Target: co-chaperonin GroES, from bacteria.

Target sequence: MMADKLNVTPLHDRVIVKPAPAEEKTSSGLIIPDTAKEKPQRGTVVAAGPGKKDEPVTVKEGDTVLYGKYAGTEIQIDGNDYLIMRESDILAIV

Starting nanobody, the first baseline, numbered sequentially along the chain: QVQLVESGGGLVQAGGTLKLSCAASGSISSLDLMAWYRQAPGKQRELVASILRDGYPLYADSVKGRFTISKDNAENTLYLRMNSLKPEDTAVYYCKAGLLVGGRRLRYWGQGTQVTVSS

The two are predicted to dock like this:
Amino acid sequence: MMADKLNVTPLHDRVIVKPAPAEEKTSSGLIIPDTAKEKPQRGTVVAAGPGKKDEPVTVKEGDTVLYGKYAGTEIQIDGNDYLIMRESDILAIV
Amino acid sequence: QVQLVESGGGLVQAGGTLKLSCAASGSISSLDLMAWYRQAPGKQRELVASILRDGYPLYADSVKGRFTISKDNAENTLYLRMNSLKPEDTAVYYCKAGLLVGGRRLRYWGQGTQVTVSS
Repeated sequence: MMADKLNVTPLHDRVIVKPAPAEEKTSSGLIIPDTAKEKPQRGTVVAAGPGKKDEPVTVKEGDTVLYGKYAGTEIQIDGNDYLIMRESDILAIV
Repeated sequence: QVQLVESGGGLVQAGGTLKLSCAASGSISSLDLMAWYRQAPGKQRELVASILRDGYPLYADSVKGRFTISKDNAENTLYLRMNSLKPEDTAVYYCKAGLLVGGRRLRYWGQGTQVTVSS
């Protein structure tokens, strides 16, 4: 499988996500109406922090997740573009 | 449009300390991310450290515990304090800024400052 191990370790509740290519974002079997204003995005978790004091992070490396269109902040690592976001920005594990 | 100018590089012996600065031509408080990258000759540019709008830092594993990223919104300046420098830290260090505007992710880069760590 993928060998996208990053040389960064997020802290607390932060998660690094590799966005899926645009066409694959709707191929998960979800029906997204054309009238939806904020279409969800799909990506793969590549690194996850350990969590906060009473709220451990439950997403894991390798999980496929859905997140909001404007969620996360772009960060480039080893020439690839990723998003860093809070776990709370993740809508679902699929 | 944001212009970024790095300074503070130089020659230092192993174990030494340097503090890099990145002066921005405009406000940095609205930027989503500022970061330091470095590129050694013949190598790919790599992330060193980043800081999000809210101050959350992220470090490359190779510099964690030795380098500290910070920013000063009033002075529109990003900093990198580098302690316990090693020869493998030798590189050109670049400042980067990122911003999401109207669904577009904008990126700004500085021209770089050389850091050379002698053994």

Every structure and every effect on binding described here was computed, not measured in a laboratory.

## Candidate 1: position 57

Q: I wonder if you could help me understand the effect of Pro57Ile, a mutation in the binder's CDR2, on how well the binder recognises the target.

A: Recognition is predicted to improve, and Pro57Ile joins the baseline. The contacts don't explain why. Neither the old proline nor the new isoleucine holds a lasting contact with the target. The one change nearby is that the binder's Glu46 now sits close to the target's Asp78, and two negative charges side by side should not help. The gain has to be taken as a prediction without a visible cause.

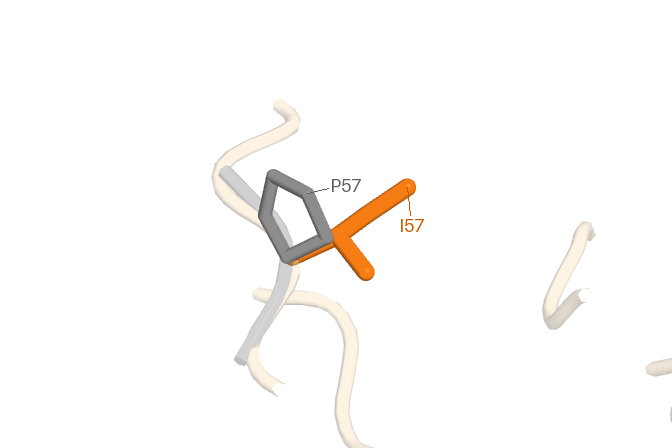
Close-up of Pro57Ile, with the old side chain in gray and the new one in orange; no target residue, which would be blue, is close enough to be drawn. Dashes in these pictures mark polar contacts in a single prediction; the text counts only contacts that most of the models share.

## Candidate 2: positions 50, 54 and 58

Q: When comparing with the baseline, could you kindly tell me if the version with Ser50Asp, Asp54Ser and Leu58His, all in CDR2, has improved binding to the target?

A: No, binding is predicted to decline sharply, and the baseline stays as it was. Before the change, Ser50 only grazes the target's Ile75, Asp54 forms salt bridges with the target's Arg14 and Arg86, and Leu58 rests against the target's Val8. Afterwards the model offers no placement that can be trusted, so there are no new contacts to read. One likely factor is charge: serine has none, so it cannot replace Asp54 opposite two arginines. The three mutations came together, though, and their shares can't be separated.

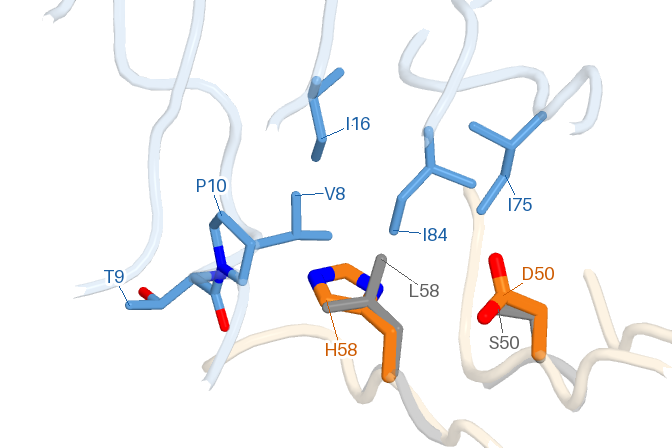
Close-up of Leu58His and Ser50Asp, laid onto the earlier design's pose, with target residues including Val8, Ile75 and Ile84.

## Candidate 3: positions 100 and 105

Q: Before I put Leu100Arg and Arg105Phe on the order sheet, tell me: does this pair of CDR3 mutations hurt binding to the target?

A: No, the pair is predicted to help, and both mutations join the baseline. Leu100 lies against the target's Tyr70. Arg100 keeps that contact, and its side chain adds a hydrogen bond to the backbone of the target's Gly72. Arg105 had bonded to the backbone of Ala71 and Gly72 and lain along Glu74. Phe105 gives up those bonds and settles against the target's Thr73, Glu74 and Leu83. The awkward closeness of Glu46 to Asp78 also disappears. A plausible reading is that a polar side chain suits the exposed backbone near Gly72 while an aromatic one suits the surface around Leu83, but the pair was only tried together.

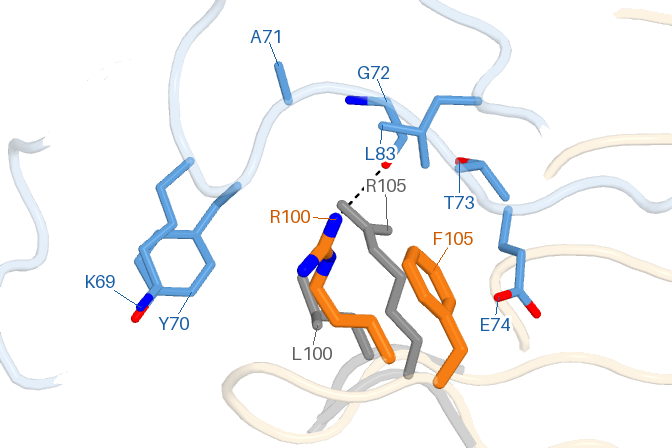
Close-up of Arg105Phe and Leu100Arg, with target residues including Tyr70, Gly72, Thr73, Glu74 and Leu83.

## Candidate 4: positions 32, 33 and 56

Q: What do Asp32Gly and Leu33Phe in CDR1, together with Tyr56Phe in CDR2, do to the way the binder recognises the target?

A: Recognition is predicted to suffer badly, so the baseline is kept. In it, Asp32 makes only slight contact with the target's Thr73, and Leu33 sits against Thr73 and Ile75. Tyr56 lies over the target's Leu11, Arg14 and Ile84, and its side chain hydrogen-bonds to the backbone of Leu11. With all three changed, no dependable pose emerges. Phenylalanine lacks tyrosine's hydroxyl and so cannot make that hydrogen bond, which may contribute, but the trial doesn't single out any of the three.

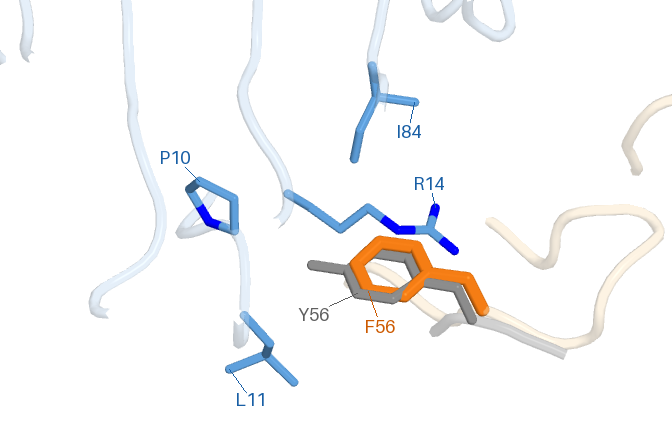
Close-up of Tyr56Phe, with the target's Pro10, Leu11, Arg14 and Ile84.

## Candidate 5: positions 54, 58 and 105

Q: Set against the baseline, does the version with Asp54Glu and Leu58Phe in CDR2 and Phe105Tyr in CDR3 bind the target better?

A: No, the prediction is a large loss, and none of the three is carried forward. Asp54 had been paired with the target's Arg14 and Arg86, Leu58 had rested on Val8, and Phe105 had covered Thr73, Glu74 and Leu83. The new version has no reliable pose. Each replacement is chemically related to the original but larger, so crowding is a possible cause. Which position matters most can't be told from this trial.

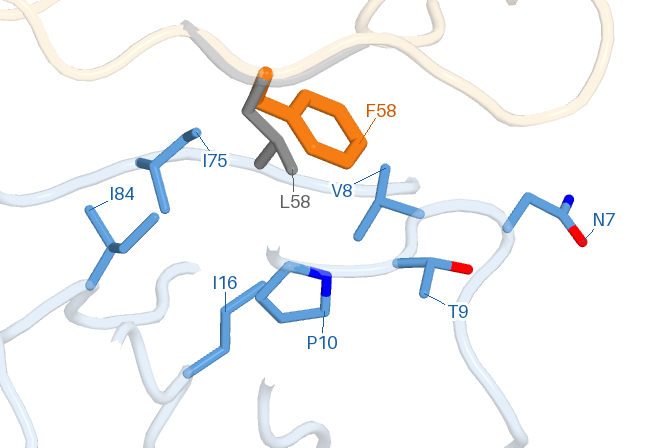
Close-up of Leu58Phe, laid onto the earlier design's pose, with target residues including Asn7, Val8, Thr9 and Pro10.

## Candidate 6: positions 33 and 56

Q: Before Leu33Ile in CDR1 and Tyr56Trp in CDR2 go on the order sheet, do they harm binding to the target?

A: Yes, binding is predicted to suffer heavily, and the baseline stands. Leu33 had touched the target's Thr73 and Ile75, while Tyr56 had combined contact with Leu11, Arg14 and Ile84 with its hydrogen bond to the backbone of Leu11. The model can't place the new pair with any confidence. Tryptophan is still aromatic but bulkier than tyrosine, so it may not fit the same space. Leu33Ile could share the blame.

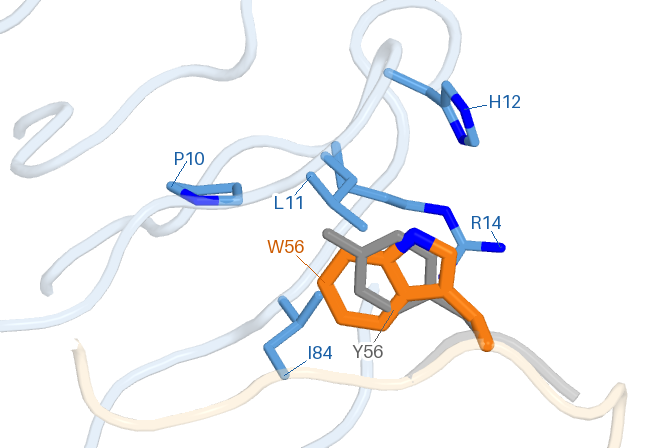
Close-up of Tyr56Trp, with target residues including Leu11, His12, Arg14 and Ile84.

## Candidate 7: positions 58, 100 and 105

Q: Could you help me understand how Leu58Phe in CDR2, with Arg100Ile and Phe105Leu in CDR3, affects recognition of the target?

A: Recognition is predicted to become much worse, and the baseline is unchanged. It had Leu58 on the target's Val8, Arg100 on Tyr70 with a bond to the backbone of Gly72, and Phe105 over Thr73, Glu74 and Leu83. The replacements yield no settled pose. Isoleucine has no polar group in its side chain, so it can't renew the bond Arg100 made to Gly72. That is one plausible loss among three simultaneous changes.

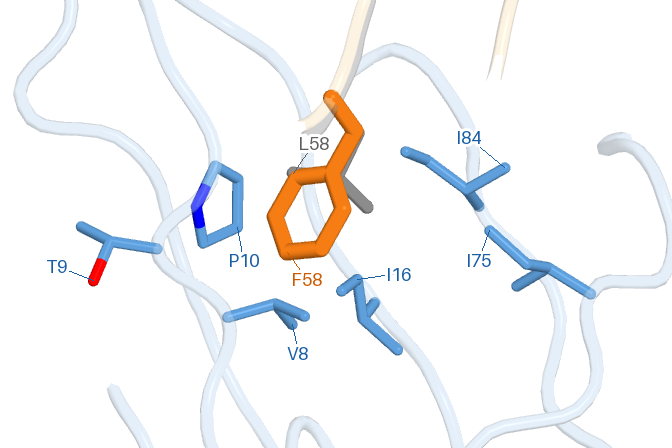
Close-up of Leu58Phe, laid onto the earlier design's pose, with target residues including Val8, Thr9, Pro10 and Ile84.

## Candidate 8: position 58

Q: Measured against the baseline, is the version carrying only Leu58Arg, in CDR2, a better binder for the target?

A: No, binding is predicted to decline greatly, and Leu58 stays. This time a single mutation accounts for the whole effect. Leu58 makes a non-polar contact with the target's Val8. With arginine there, the model loses its grip on how the two proteins meet. The likely reason is that a long, charged side chain is a poor partner for a greasy residue such as valine.

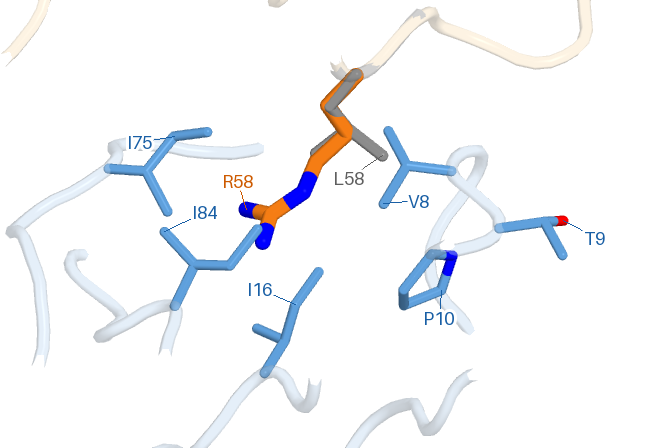
Close-up of Leu58Arg, laid onto the earlier design's pose, with target residues including Val8, Thr9, Pro10 and Ile75.

## Candidate 9: positions 54 and 107

Q: Suppose Asp54Ala in CDR2 and Arg107Lys in CDR3 are next on the order sheet: would they hurt binding to the target?

A: Yes, a severe loss is predicted, and the baseline is retained. Both positions carry salt bridges: Asp54 with the target's Arg14 and Arg86, Arg107 with the target's Glu74 and Asp81. No believable pose survives the double change. Alanine has no charge, so the attraction to the two arginines must go, whereas lysine at least keeps Arg107's positive charge. That makes Asp54Ala the likelier culprit, though the pair alone doesn't prove it.

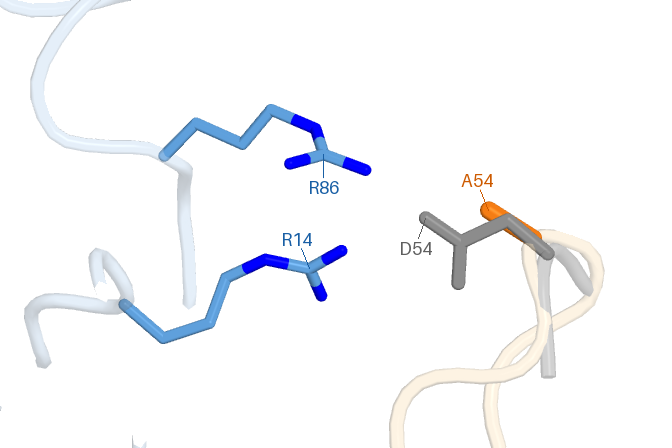
Close-up of Asp54Ala, laid onto the earlier design's pose, with the target's Arg14 and Arg86.

## Candidate 10: positions 56 and 107

Q: I'd like to understand what Tyr56Phe in CDR2 and Arg107Lys in CDR3 do together to recognition of the target.

A: Recognition is predicted to suffer, though less drastically than in the candidate before, and neither mutation is kept. The pose holds here, so the contacts can be compared. Phe56 still covers the target's Leu11, Arg14 and Ile84 but loses the hydrogen bond to the backbone of Leu11. Lys107 keeps both salt bridges, with Glu74 and Asp81. The missing hydroxyl at position 56 is the clearest visible loss, although a subtler cost from lysine can't be excluded.

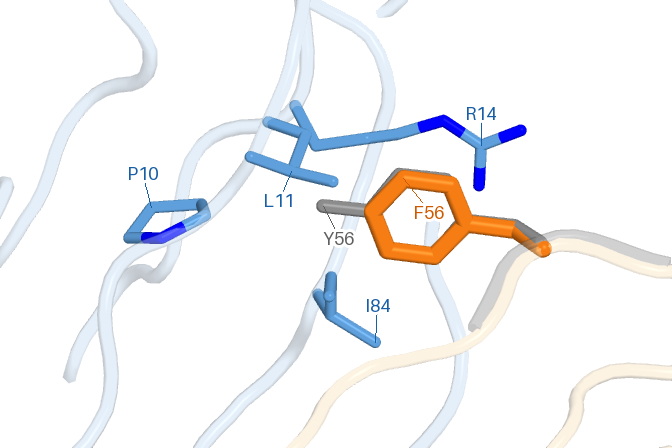
Close-up of Tyr56Phe, from the version that also carries Arg107Lys, with the target's Pro10, Leu11, Arg14 and Ile84.

## Candidate 11: positions 56 and 102

Q: Compared with the baseline, does combining Tyr56Phe in CDR2 with Gly102Phe in CDR3 improve binding to the target?

A: No, binding is predicted to fall steeply, and the baseline remains. Tyr56 has the role already described, and Gly102 just brushes the target's Tyr70. With both changed, the pose can no longer be relied on. Phenylalanine is far larger than glycine, so it may crowd the loop, but Tyr56Phe also removes a hydrogen bond, and the two effects are not separated.

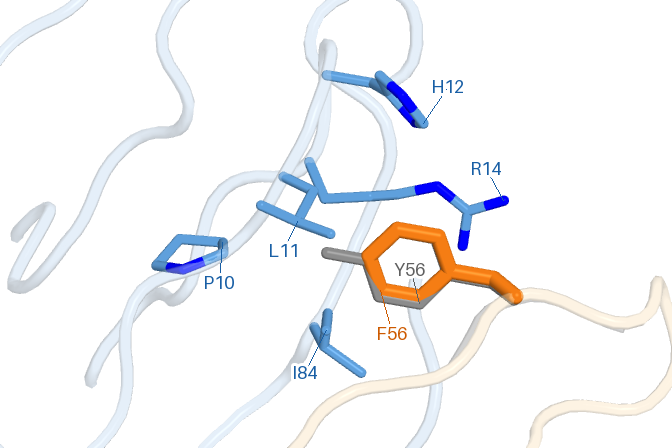
Close-up of Tyr56Phe, from the version that also carries Gly102Phe, with target residues including Leu11, His12, Arg14 and Ile84.

## Candidate 12: position 33

Q: Before Leu33Val, a lone CDR1 mutation, is put on the order sheet, does it hurt binding to the target?

A: Yes, binding is predicted to suffer greatly, and Leu33 stays. Leucine touches both Thr73 and Ile75 on the target, while valine reaches only Thr73. Valine is shorter, which probably explains the lost contact with Ile75. The change looks tiny on paper, yet here it is the only one made.

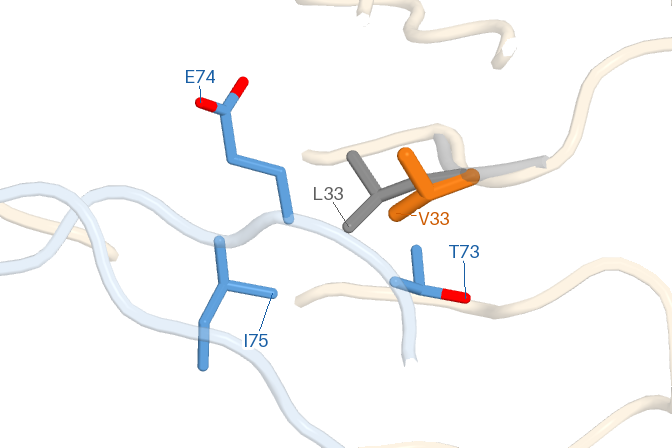
Close-up of Leu33Val, with the target's Thr73, Glu74 and Ile75.

## Candidate 13: positions 59 and 103

Q: How do Tyr59Gly in CDR2 and Gly103Ala in CDR3 affect the binder's recognition of the target?

A: Recognition is predicted to improve, and both mutations join the baseline. The contacts say little about why. Tyr59 only skims the target's Val8 and Thr9, and Gly59 only skims Asn7 and Val8. At position 103, glycine lightly meets Tyr70, and alanine lightly meets Lys69 and Tyr70. Tyr59 evidently wasn't supporting much of the modelled interface, but neither mutation can be given the credit.

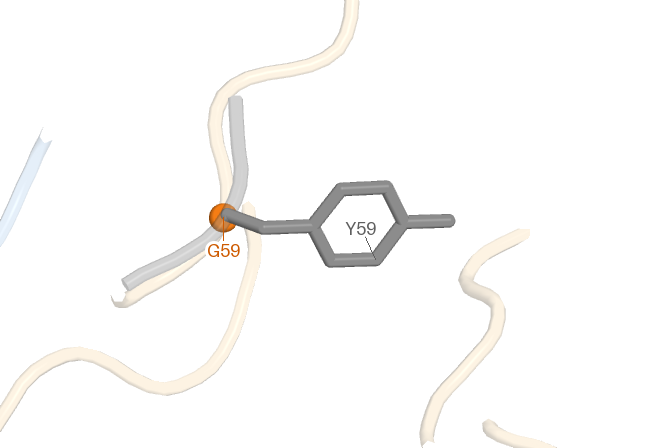
Close-up of Tyr59Gly; no target residue is close enough to be drawn.

## Candidate 14: positions 30, 50 and 102

Q: Is binding to the target better than the baseline's once Ser30Asn in CDR1, Ser50Phe in CDR2 and Gly102Ile in CDR3 are introduced?

A: Yes, binding is predicted to improve, and all three are carried forward. Position 30 has no lasting target contact before or after, and position 102 makes only a light one with Tyr70 either way. Position 50 changes most: serine merely grazed Ile75, while Phe50 lies firmly against the target's Ile75 and Ile84. Leu58 also gains contact with Thr9, Pro10 and Leu11, while Leu33 gives up Thr73 and the framework's Leu47 gives up Ile75. A large non-polar ring beside two isoleucines is a sensible explanation, though the three mutations were not tried apart.

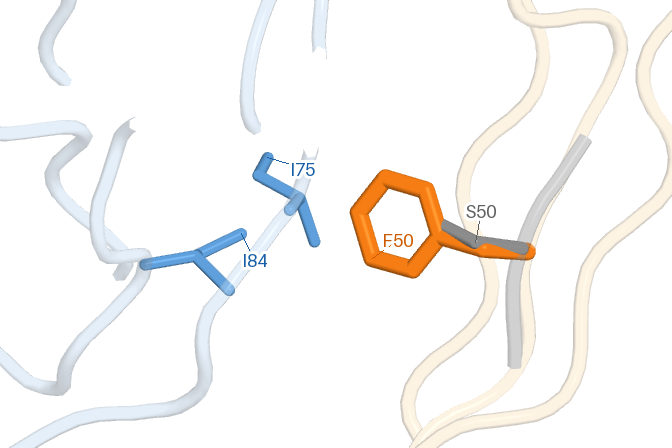
Close-up of Ser50Phe, with the target's Ile75 and Ile84.

## Candidate 15: positions 32, 56 and 105

Q: If Asp32Leu in CDR1, Tyr56Asp in CDR2 and Phe105Val in CDR3 were on the order sheet, would binding to the target be harmed?

A: Yes, very much so, according to the prediction, and the baseline holds. Asp32 had only a faint contact with Thr73, but Tyr56 and Phe105 each covered several target residues. The changed version has no pose worth trusting. Aspartate and valine are both smaller than the aromatic residues they replace, so lost coverage is a reasonable suspicion. The blame can't be divided among the three.

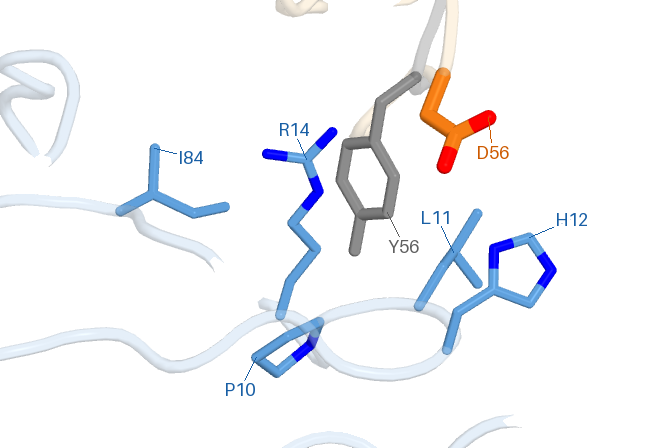
Close-up of Tyr56Asp, with target residues including Leu11, His12, Arg14 and Ile84.

## Candidate 16: position 54

Q: What is the effect of Asp54Glu, on its own in CDR2, on how well the binder recognises the target?

A: Recognition is predicted to suffer greatly, and Asp54 stays. Glutamate has the same charge and still forms salt bridges with the target's Arg14 and Arg86, so the listed contacts don't explain the loss. Glutamate is slightly longer, and it may fit less well here, but that is only an inference.

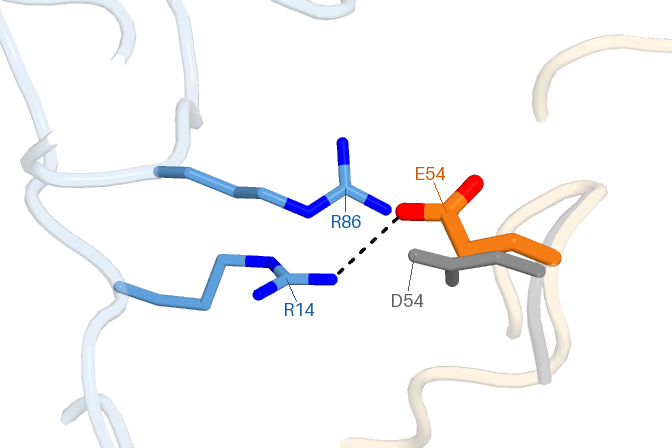
Close-up of Asp54Glu, with the target's Arg14 and Arg86.

## The overall best

The best design is the baseline as it stood after candidate 14. It carries Ser30Asn, Ser50Phe, Pro57Ile, Tyr59Gly, Leu100Arg, Gly102Ile, Gly103Ala and Arg105Phe. It is predicted to bind far better than the starting nanobody, and its interface is modelled with moderate confidence.

Final sequence: QVQLVESGGGLVQAGGTLKLSCAASGSISNLDLMAWYRQAPGKQRELVAFILRDGYILGADSVKGRFTISKDNAENTLYLRMNSLKPEDTAVYYCKAGLRVIARFLRYWGQGTQVTVSS

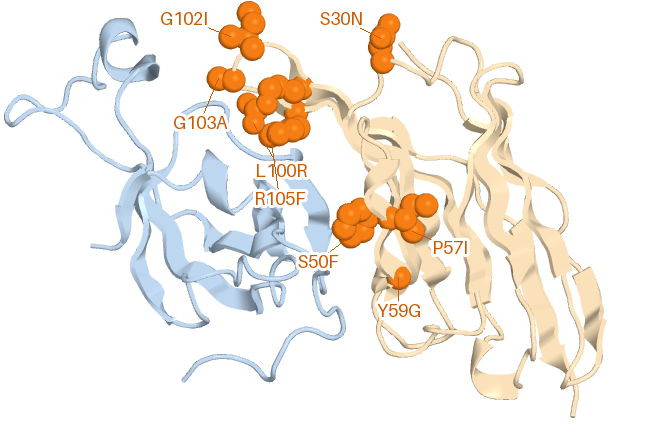
The whole final complex, with the target in pale blue, the binder in pale orange and the side chains that differ from the start as orange spheres.

## What this target wants from a binder

Q: Which positions carry the interface, and what does each need?

A: The predictions favor aspartate at position 54, facing the target's Arg14 and Arg86. Glutamate alone was costly despite keeping the charge, and serine and alanine appeared only in failing combinations. They favor leucine at 33, near Ile75, where even valine fell short, and leucine at 58, near the loop from Val8 to Leu11, where arginine alone did badly.

Tyrosine looks best at 56, offering both an aromatic face and a hydrogen bond to Leu11. Every replacement came with other mutations, so that lesson is less certain. The same caution applies to phenylalanine at 50, against Ile75 and Ile84, to phenylalanine at 105, near Leu83, and to arginine at 100, reaching the backbone around Gly72. Position 107 needs a positive charge for Glu74 and Asp81. Lysine can supply it, but was never part of an improvement.

Q: And what is best avoided?

A: The predictions advise against charge at position 58, shortening Leu33, and treating Asp54 as interchangeable with glutamate. They also suggest caution when changing several contact residues at once. Some gains, such as Pro57Ile, came where the contacts offer no explanation, so positions at the edge are still worth exploring.